# Substitutions in a nanobody designed against a YgiT-type zinc finger protein

Target, a YgiT-type zinc finger protein from Bacillales: MLLAERQKKQRVETPCRCGSNASLQIGTVEHLVGKSQILIHNIPHYYCSFCGRKSYDINMKVTPFLKIAYKRGLKEFDWNQKDSLL

Starting nanobody, numbered sequentially along the chain: QVQLQESGGGLVQPGGSLRLSCAASGDITDNYNMGWYRQAPGHQRELVAVKRVGLPPKYTESVKGRFTISRDNARKMVYLQMNSLKPEDTAVYYCNALSGIMKEGDGENIDYWGQGTQVTVSS

A model of the two together, with the target as the first chain:
């Protein structure tokens, strides 16, 4: 059993609920939290070019950081610096 | 916050035509991707056609050349013109409005659905 074969790779594509595939990209995603809109910059996410749906990998824990940002009154943060919110 | 109401379904013979309408109300903007989905008994809901903001419409392969999606932003209406109907087109048709904003906690876009309109194609 090779260690290199056990490296977890982020999936390049994931099925979209529209029946097509969504592709991995990195960019800014807008979220609605309560009545506030919060931007997360540089966040990996899937985008379906067919229907326009976005999604996150099931193993990403985005919600806790959105809740912290909302409680602190932030309107945006960088995903690469998310641990500074903790 | 957005309500969608479909109309125009019915019973039609093979080869016939129907025009479905979707009336949108509430906090809907021109920045929503508007689409039609359908669900036949025993099948999963599938995308039929979508009008993406700033892009040409897209269609599932089985309806290309027969169905046309169009949008009237002034009237907040979306239409699906369905020509050359086949028995396989029989389904409940749903209008969908998809925003570019992700819903907290779920990691999915905010979207809205209508209640559906039945289309039945039989001889």
């Amino acid at each position: 059993m090779l260690l290199a074969e056990r490296q977890k790779k982020q999936r390049v594509e994931t099925p979209c609920r529209c029946g097509s595939n969504a592709s991995l990209q990195i960019g800014t995603v807008e979220h609605l939290v309560g009545k506030s809109q919060i931007l997360i910059h540089n966040i990996p996410h899937y985008y379906c070019s067919f229907c326009g749906r976005k999604s996150y990998d099931i193993n990403m824990k985005v919600t806790p950081f959105l809740k912290i940002a909302y409680k602190r009154g932030l309107k945006e943060f960088d995903w690469n610096q998310k641990d500074s919110l903790l | 916050q957005v309500q969608l109401q479909e109309s125009g379904g019915g019973l039609v013979q093979p080869g016939g035509s129907l025009r479905l309408s979707c009336a949108a109300s509430g906090d809907i903007t021109d920045n929503y991707n508007m689409g039609w989905y359908r669900q036949a008994p025993g099948h999963q809901r599938e995308l039929v056609a979508v009008k993406r903001v700033g892009l040409p419409p897209k269609y599932t392969e089985s309806v290309k050349g027969r169905f046309t999606i169009s949008r009237d932003n002034a009237r907040k209406m979306v239409y699906l013109q369905m020509n050359s109907l086949k028995p396989e087109d029989t389904a409940v048709y749903y209008c969908n409005a998809l925003s570019g904003i992700m819903k907290e906690g779920d990691g999915e876009n905010i979207d809205y659905w209508g209640q559906g309109t039945q289309v039945t194609v039989s001889s």

All structures and outcomes here are computed predictions, not measurements.

## 1. Positions 98 and 101

Changing leucine 98 to arginine and isoleucine 101 to threonine, both in the nanobody's CDR3, is disfavored by the calculation. Thr101 adds a hydrogen bond to target Glu30, but Arg98 sits near target Arg53, suggesting charge repulsion. Nanobody Tyr37 also loses its hydrogen bond to Arg53.

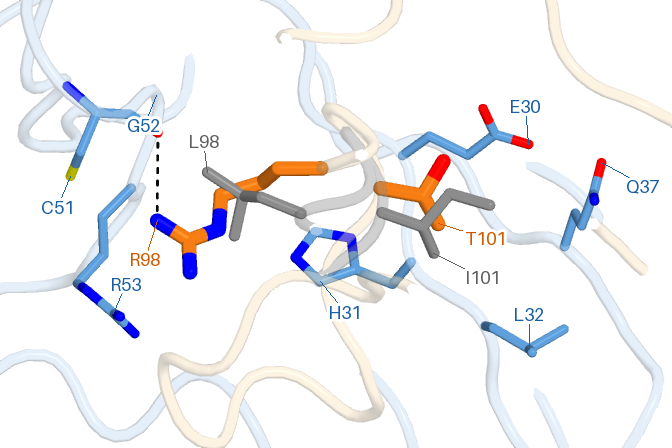
Leucine 98 to arginine and isoleucine 101 to threonine near target Arg53 and Glu30 (old side chains gray, new orange, target blue). Each close-up shows one of several predicted models, with close polar atoms joined by dashes; the discussion ignores those that don't recur across predictions.

## 2. Positions 100 and 109

With glycine 100 to arginine and asparagine 109 to tyrosine in CDR3, predicted affinity falls sharply. Tyr109 rests against target Arg17 and Arg53 but lacks the asparagine's hydrogen bond to the target's Lys54 backbone. Arg100 only grazes target Glu30, offering little compensation.

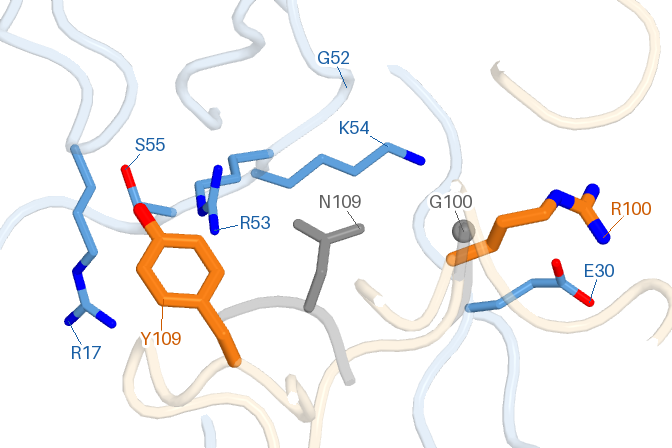
Glycine 100 to arginine and asparagine 109 to tyrosine near target Glu30, Arg53 and Lys54.

## 3. Positions 102 and 107

This variant carries methionine 102 to alanine and glycine 107 to leucine in CDR3 and is predicted to bind much worse. It cannot be placed reliably on the target. The parent's Met102 lies against target Val29 and Tyr56, so alanine may leave a hydrophobic gap, though Leu107 could also be responsible.

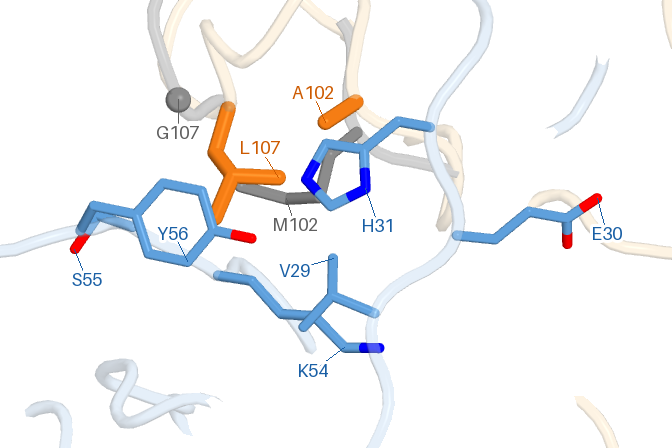
Methionine 102 to alanine and glycine 107 to leucine near target Val29 and Tyr56.

## 4. Positions 52 and 111

The modelled interface deteriorates markedly with arginine 52 to asparagine in CDR2 and aspartate 111 to leucine in CDR3. Asn52 keeps a hydrogen bond to the target's Ser49 backbone and adds one at Phe50. Uncharged Leu111, however, forfeits the salt bridge with target Arg53, plausibly the greater cost.

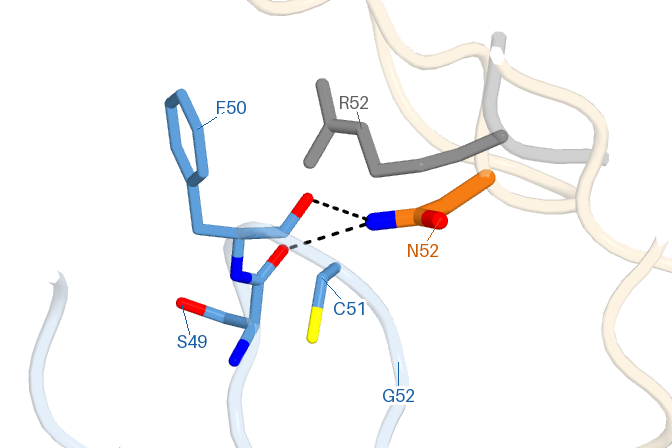
Arginine 52 to asparagine near target Ser49 and Phe50.

## 5. Positions 100 and 111

For glycine 100 to lysine with aspartate 111 to leucine, the predicted effect is strongly negative. Lys100 hardly engages the target, and both nanobody residues 111 and 37 again lose their polar links to target Arg53. The recurrence implicates Leu111 without isolating it.

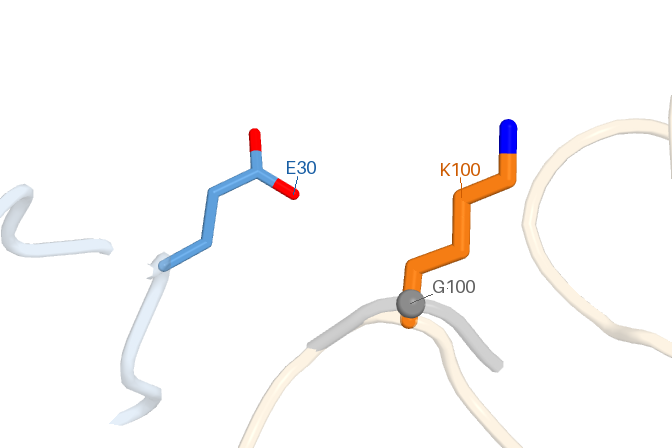
Glycine 100 to lysine near target Glu30.

## 6. Positions 98 and 105

The calculation strongly disfavors leucine 98 to proline with glycine 105 to tyrosine in CDR3. Tyr105 gains contact with target Val33, Leu66 and Lys67, but Pro98 and nanobody Tyr37 both let go of target Arg53. Proline's rigid ring may distort the base of the loop.

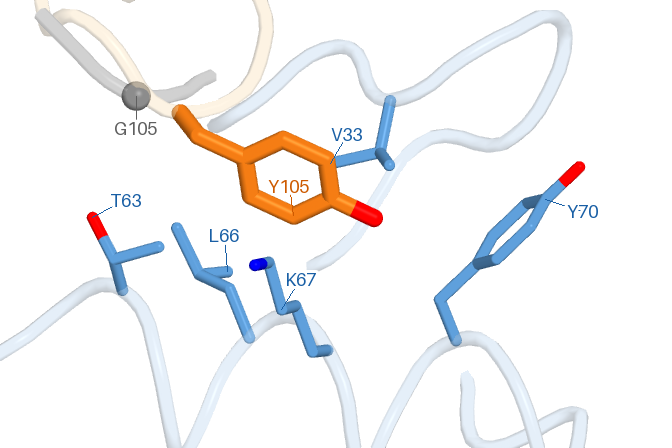
Glycine 105 to tyrosine near target Val33, Thr63, Leu66 and Lys67.

## 7. Positions 98 and 100

Predicted affinity falls with leucine 98 to asparagine and glycine 100 to proline. Polar Asn98 retains target Arg53 but loses Gly52, suggesting a poorer fit than leucine. Pro100 contributes almost no contact, and nanobody Ile110 parts from target Leu32.

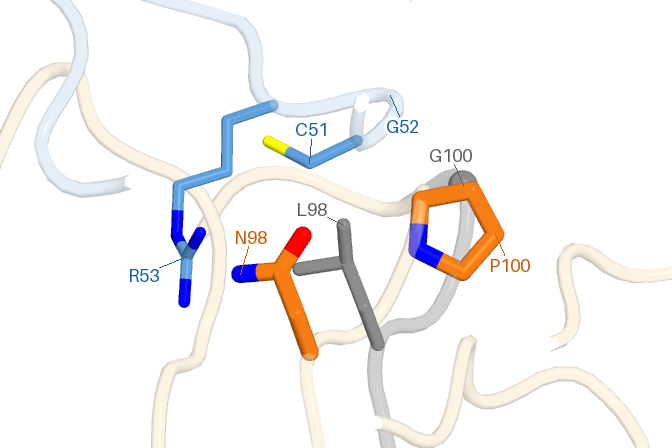
Leucine 98 to asparagine and glycine 100 to proline near target Gly52 and Arg53.

## 8. Positions 102 and 109

The variant combining methionine 102 to tyrosine and asparagine 109 to tyrosine is predicted to bind far worse. No dependable binding mode emerges. Both original residues contact target Lys54, so the rings may crowd this region, and Tyr109 again would remove a hydrogen-bonding amide.

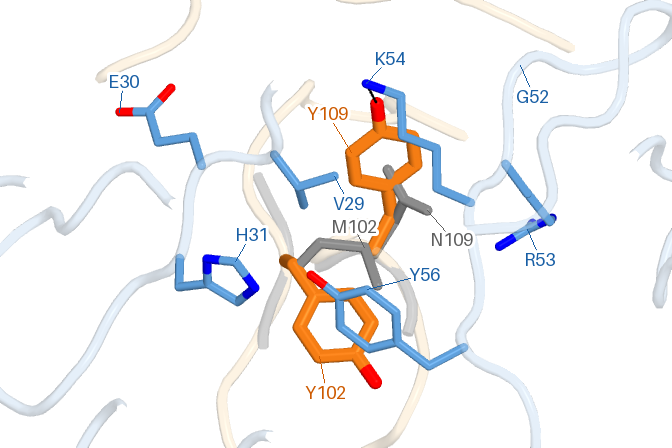
Methionine 102 to tyrosine and asparagine 109 to tyrosine near target Val29, Lys54 and Tyr56.

## 9. Positions 102 and 103

With methionine 102 to isoleucine and lysine 103 to arginine in CDR3, the modelled interface improves. Ile102 trades target Lys54 and Ser55 for His31, keeping Val29, Tyr56 and the backbone pairing with Glu30 and Leu32; its branched shape may suit these strands. Arg103 only brushes target Leu32, while nanobody Glu104 settles against the target's Thr63–Lys67 helix. This variant becomes the parent.

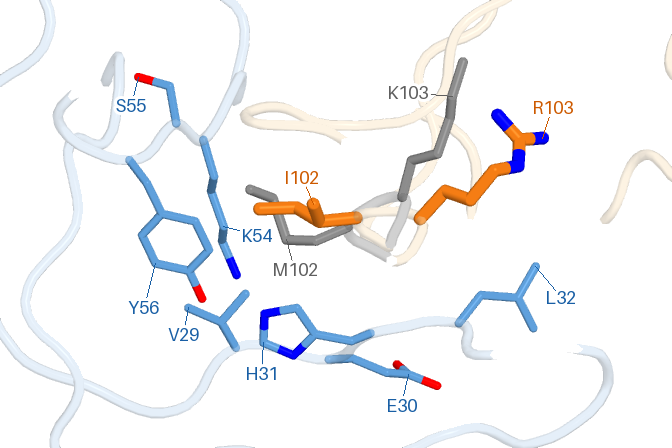
Methionine 102 to isoleucine and lysine 103 to arginine near target Val29, His31 and Leu32.

## 10. Positions 50 and 108

Valine 50 to glutamate in CDR2 with glutamate 108 to phenylalanine in CDR3 is heavily disfavored by the calculation. The complex is too uncertain to read. Phe108 cannot reproduce the parent's salt bridge with target Arg17, and Glu50 would put a charge beside nonpolar target Phe50; either could be costly.

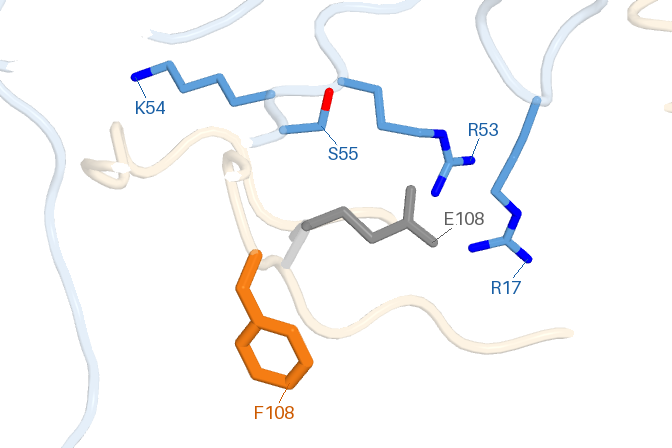
Glutamate 108 to phenylalanine, overlaid on the parent's pose, near target Arg17 and Ser55.

## 11. Positions 104 and 109

Glutamate 104 to aspartate and asparagine 109 to glutamate in CDR3 leave predicted affinity essentially unchanged, and the parent is kept. Glu109 preserves the hydrogen bonding to the target's Lys54 backbone. The shorter Asp104 keeps its backbone pairing with target Leu32 but loses the helix, including a salt bridge to Lys67, so those contacts may be dispensable or offset.

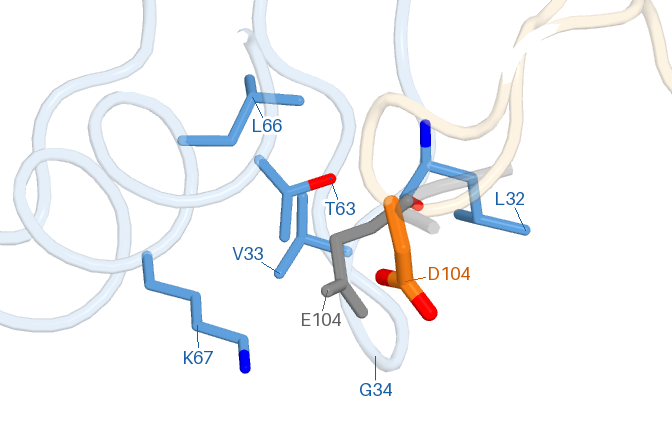
Glutamate 104 to aspartate near target Leu32 and Lys67.

## 12. Positions 98 and 104

The predicted effect of leucine 98 to valine with glutamate 104 to histidine is negative. The smaller Val98 misses target Gly52, and His104 loses target Leu66 and the Lys67 salt bridge. Since variant 11 tolerates all these losses, the cause may lie in nanobody Gly105 and Gly107 losing hydrogen bonds to target Thr63 and Tyr56.

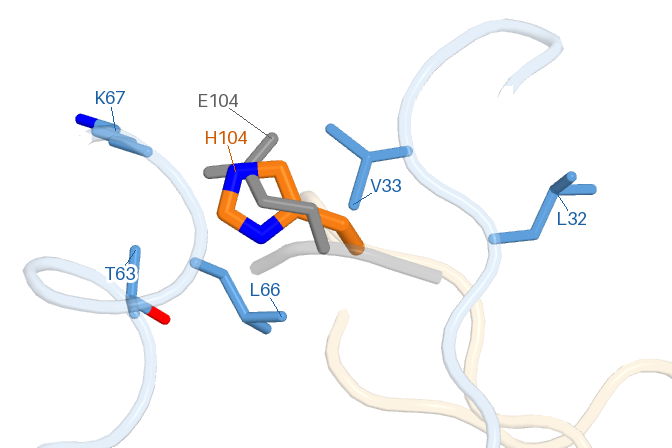
Glutamate 104 to histidine near target Leu66 and Lys67.

## 13. Positions 59 and 103

Predicted affinity drops steeply with tyrosine 59 to valine in CDR2 and arginine 103 to alanine in CDR3. Before and after, these positions merely skim target Phe50 and Leu32, respectively. Nanobody Glu104 loses its salt bridge to target Lys67, but the contacts do not explain so large an effect.

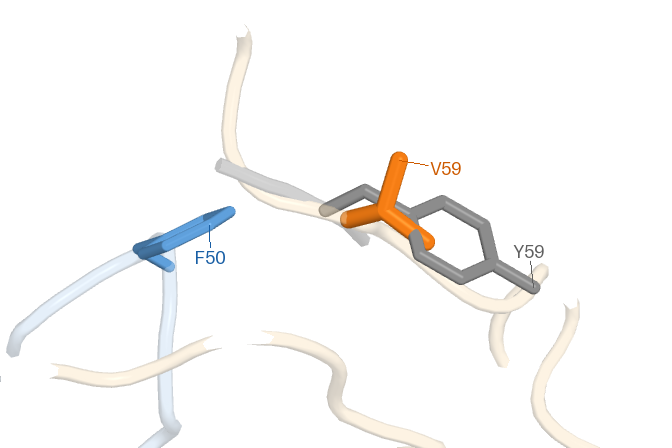
Tyrosine 59 to valine near target Phe50.

## 14. Positions 50 and 107

Valine 50 to alanine with glycine 107 to lysine is favored by the calculation. The smaller Ala50 makes firmer contact with target Phe50, perhaps by allowing a closer approach. Lys107 keeps the backbone pairing with target Tyr56, lays its long chain along target Ile58 and hydrogen-bonds to the target's Met60 backbone. Both substitutions pass into the new parent.

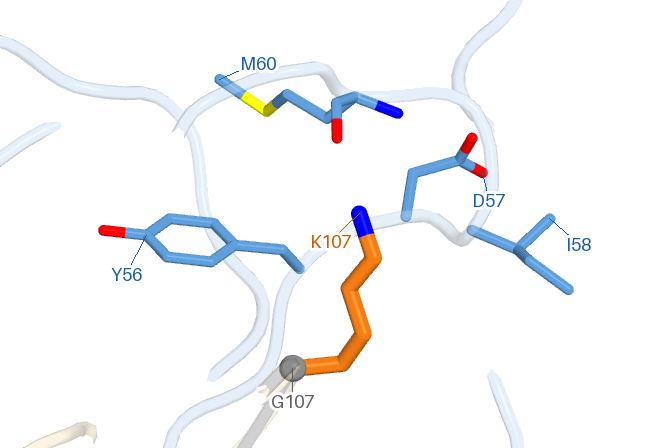
Glycine 107 to lysine near target Tyr56, Ile58 and Met60.

## 15. Positions 100 and 101

This variant has glycine 100 to asparagine and isoleucine 101 to leucine and is predicted to bind better. The Asn100 amide hydrogen-bonds to target Glu30, which glycine, arginine, lysine and proline scarcely engage. Leu101 stays against target Glu30 and Leu32 while exchanging His31 for Gln37. Either may supply the gain, and both are carried forward.

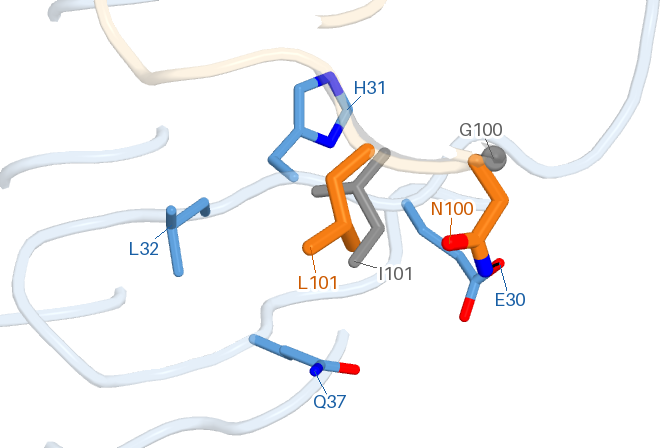
Glycine 100 to asparagine and isoleucine 101 to leucine near target Glu30, Leu32 and Gln37.

## 16. Positions 52 and 102

With arginine 52 to methionine and isoleucine 102 to histidine, the modelled interface deteriorates. Met52 lacks the arginine's hydrogen bonds to target Tyr47 and the Ser49 backbone. His102 keeps the isoleucine's contacts and adds a hydrogen bond to the target's Lys54 backbone, which suggests that position 52 bears the loss.

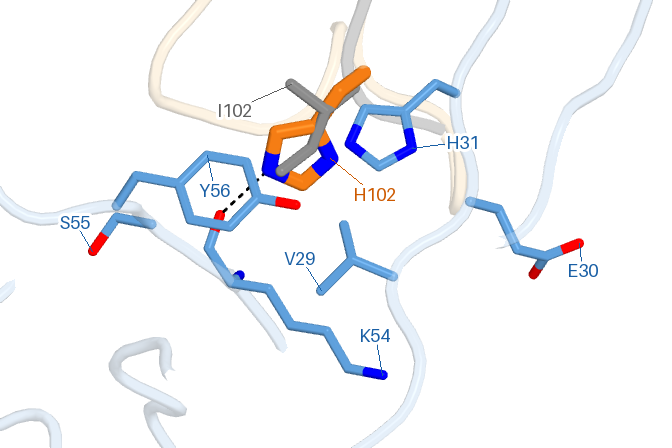
Isoleucine 102 to histidine near target Val29, Lys54 and Tyr56.

## Final design and target preferences

Variant 15 ranks best overall and is predicted to bind far better than the start, with a confidently modelled interface. It carries Ala50, Asn100, Leu101, Ile102, Arg103 and Lys107.

Final sequence: QVQLQESGGGLVQPGGSLRLSCAASGDITDNYNMGWYRQAPGHQRELVAAKRVGLPPKYTESVKGRFTISRDNARKMVYLQMNSLKPEDTAVYYCNALSNLIREGDKENIDYWGQGTQVTVSS

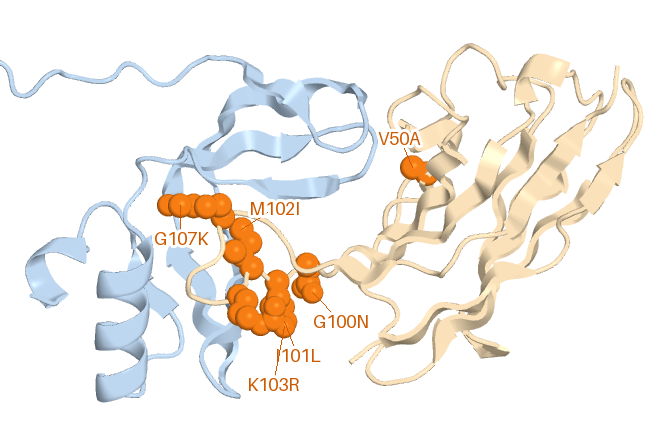
The final complex, with the target pale blue, the nanobody pale orange and substituted side chains as orange spheres.

Because substitutions come in pairs, individual preferences are inferences. The predictions favor a CDR3 that pairs its backbone with the target's Glu30–Leu32 and Lys54–Tyr56 segments. On the nanobody, they favor aliphatic residues at 98, 101 and 102, a hydrogen-bonding side chain at 100 and 109, lysine at 107, and acids at 108 and 111 facing target Arg17 and Arg53. Around the target's Ser49–Cys51 loop, they favor a small nonpolar residue at 50 and arginine at 52, supported by framework Leu47.

The calculation disfavors variants that replace Leu98, put alanine or tyrosine at 102, or put tyrosine at 109. It also argues against making either acid facing the target's arginines hydrophobic, and against trimming Tyr59 and Arg103 together despite their sparse contacts.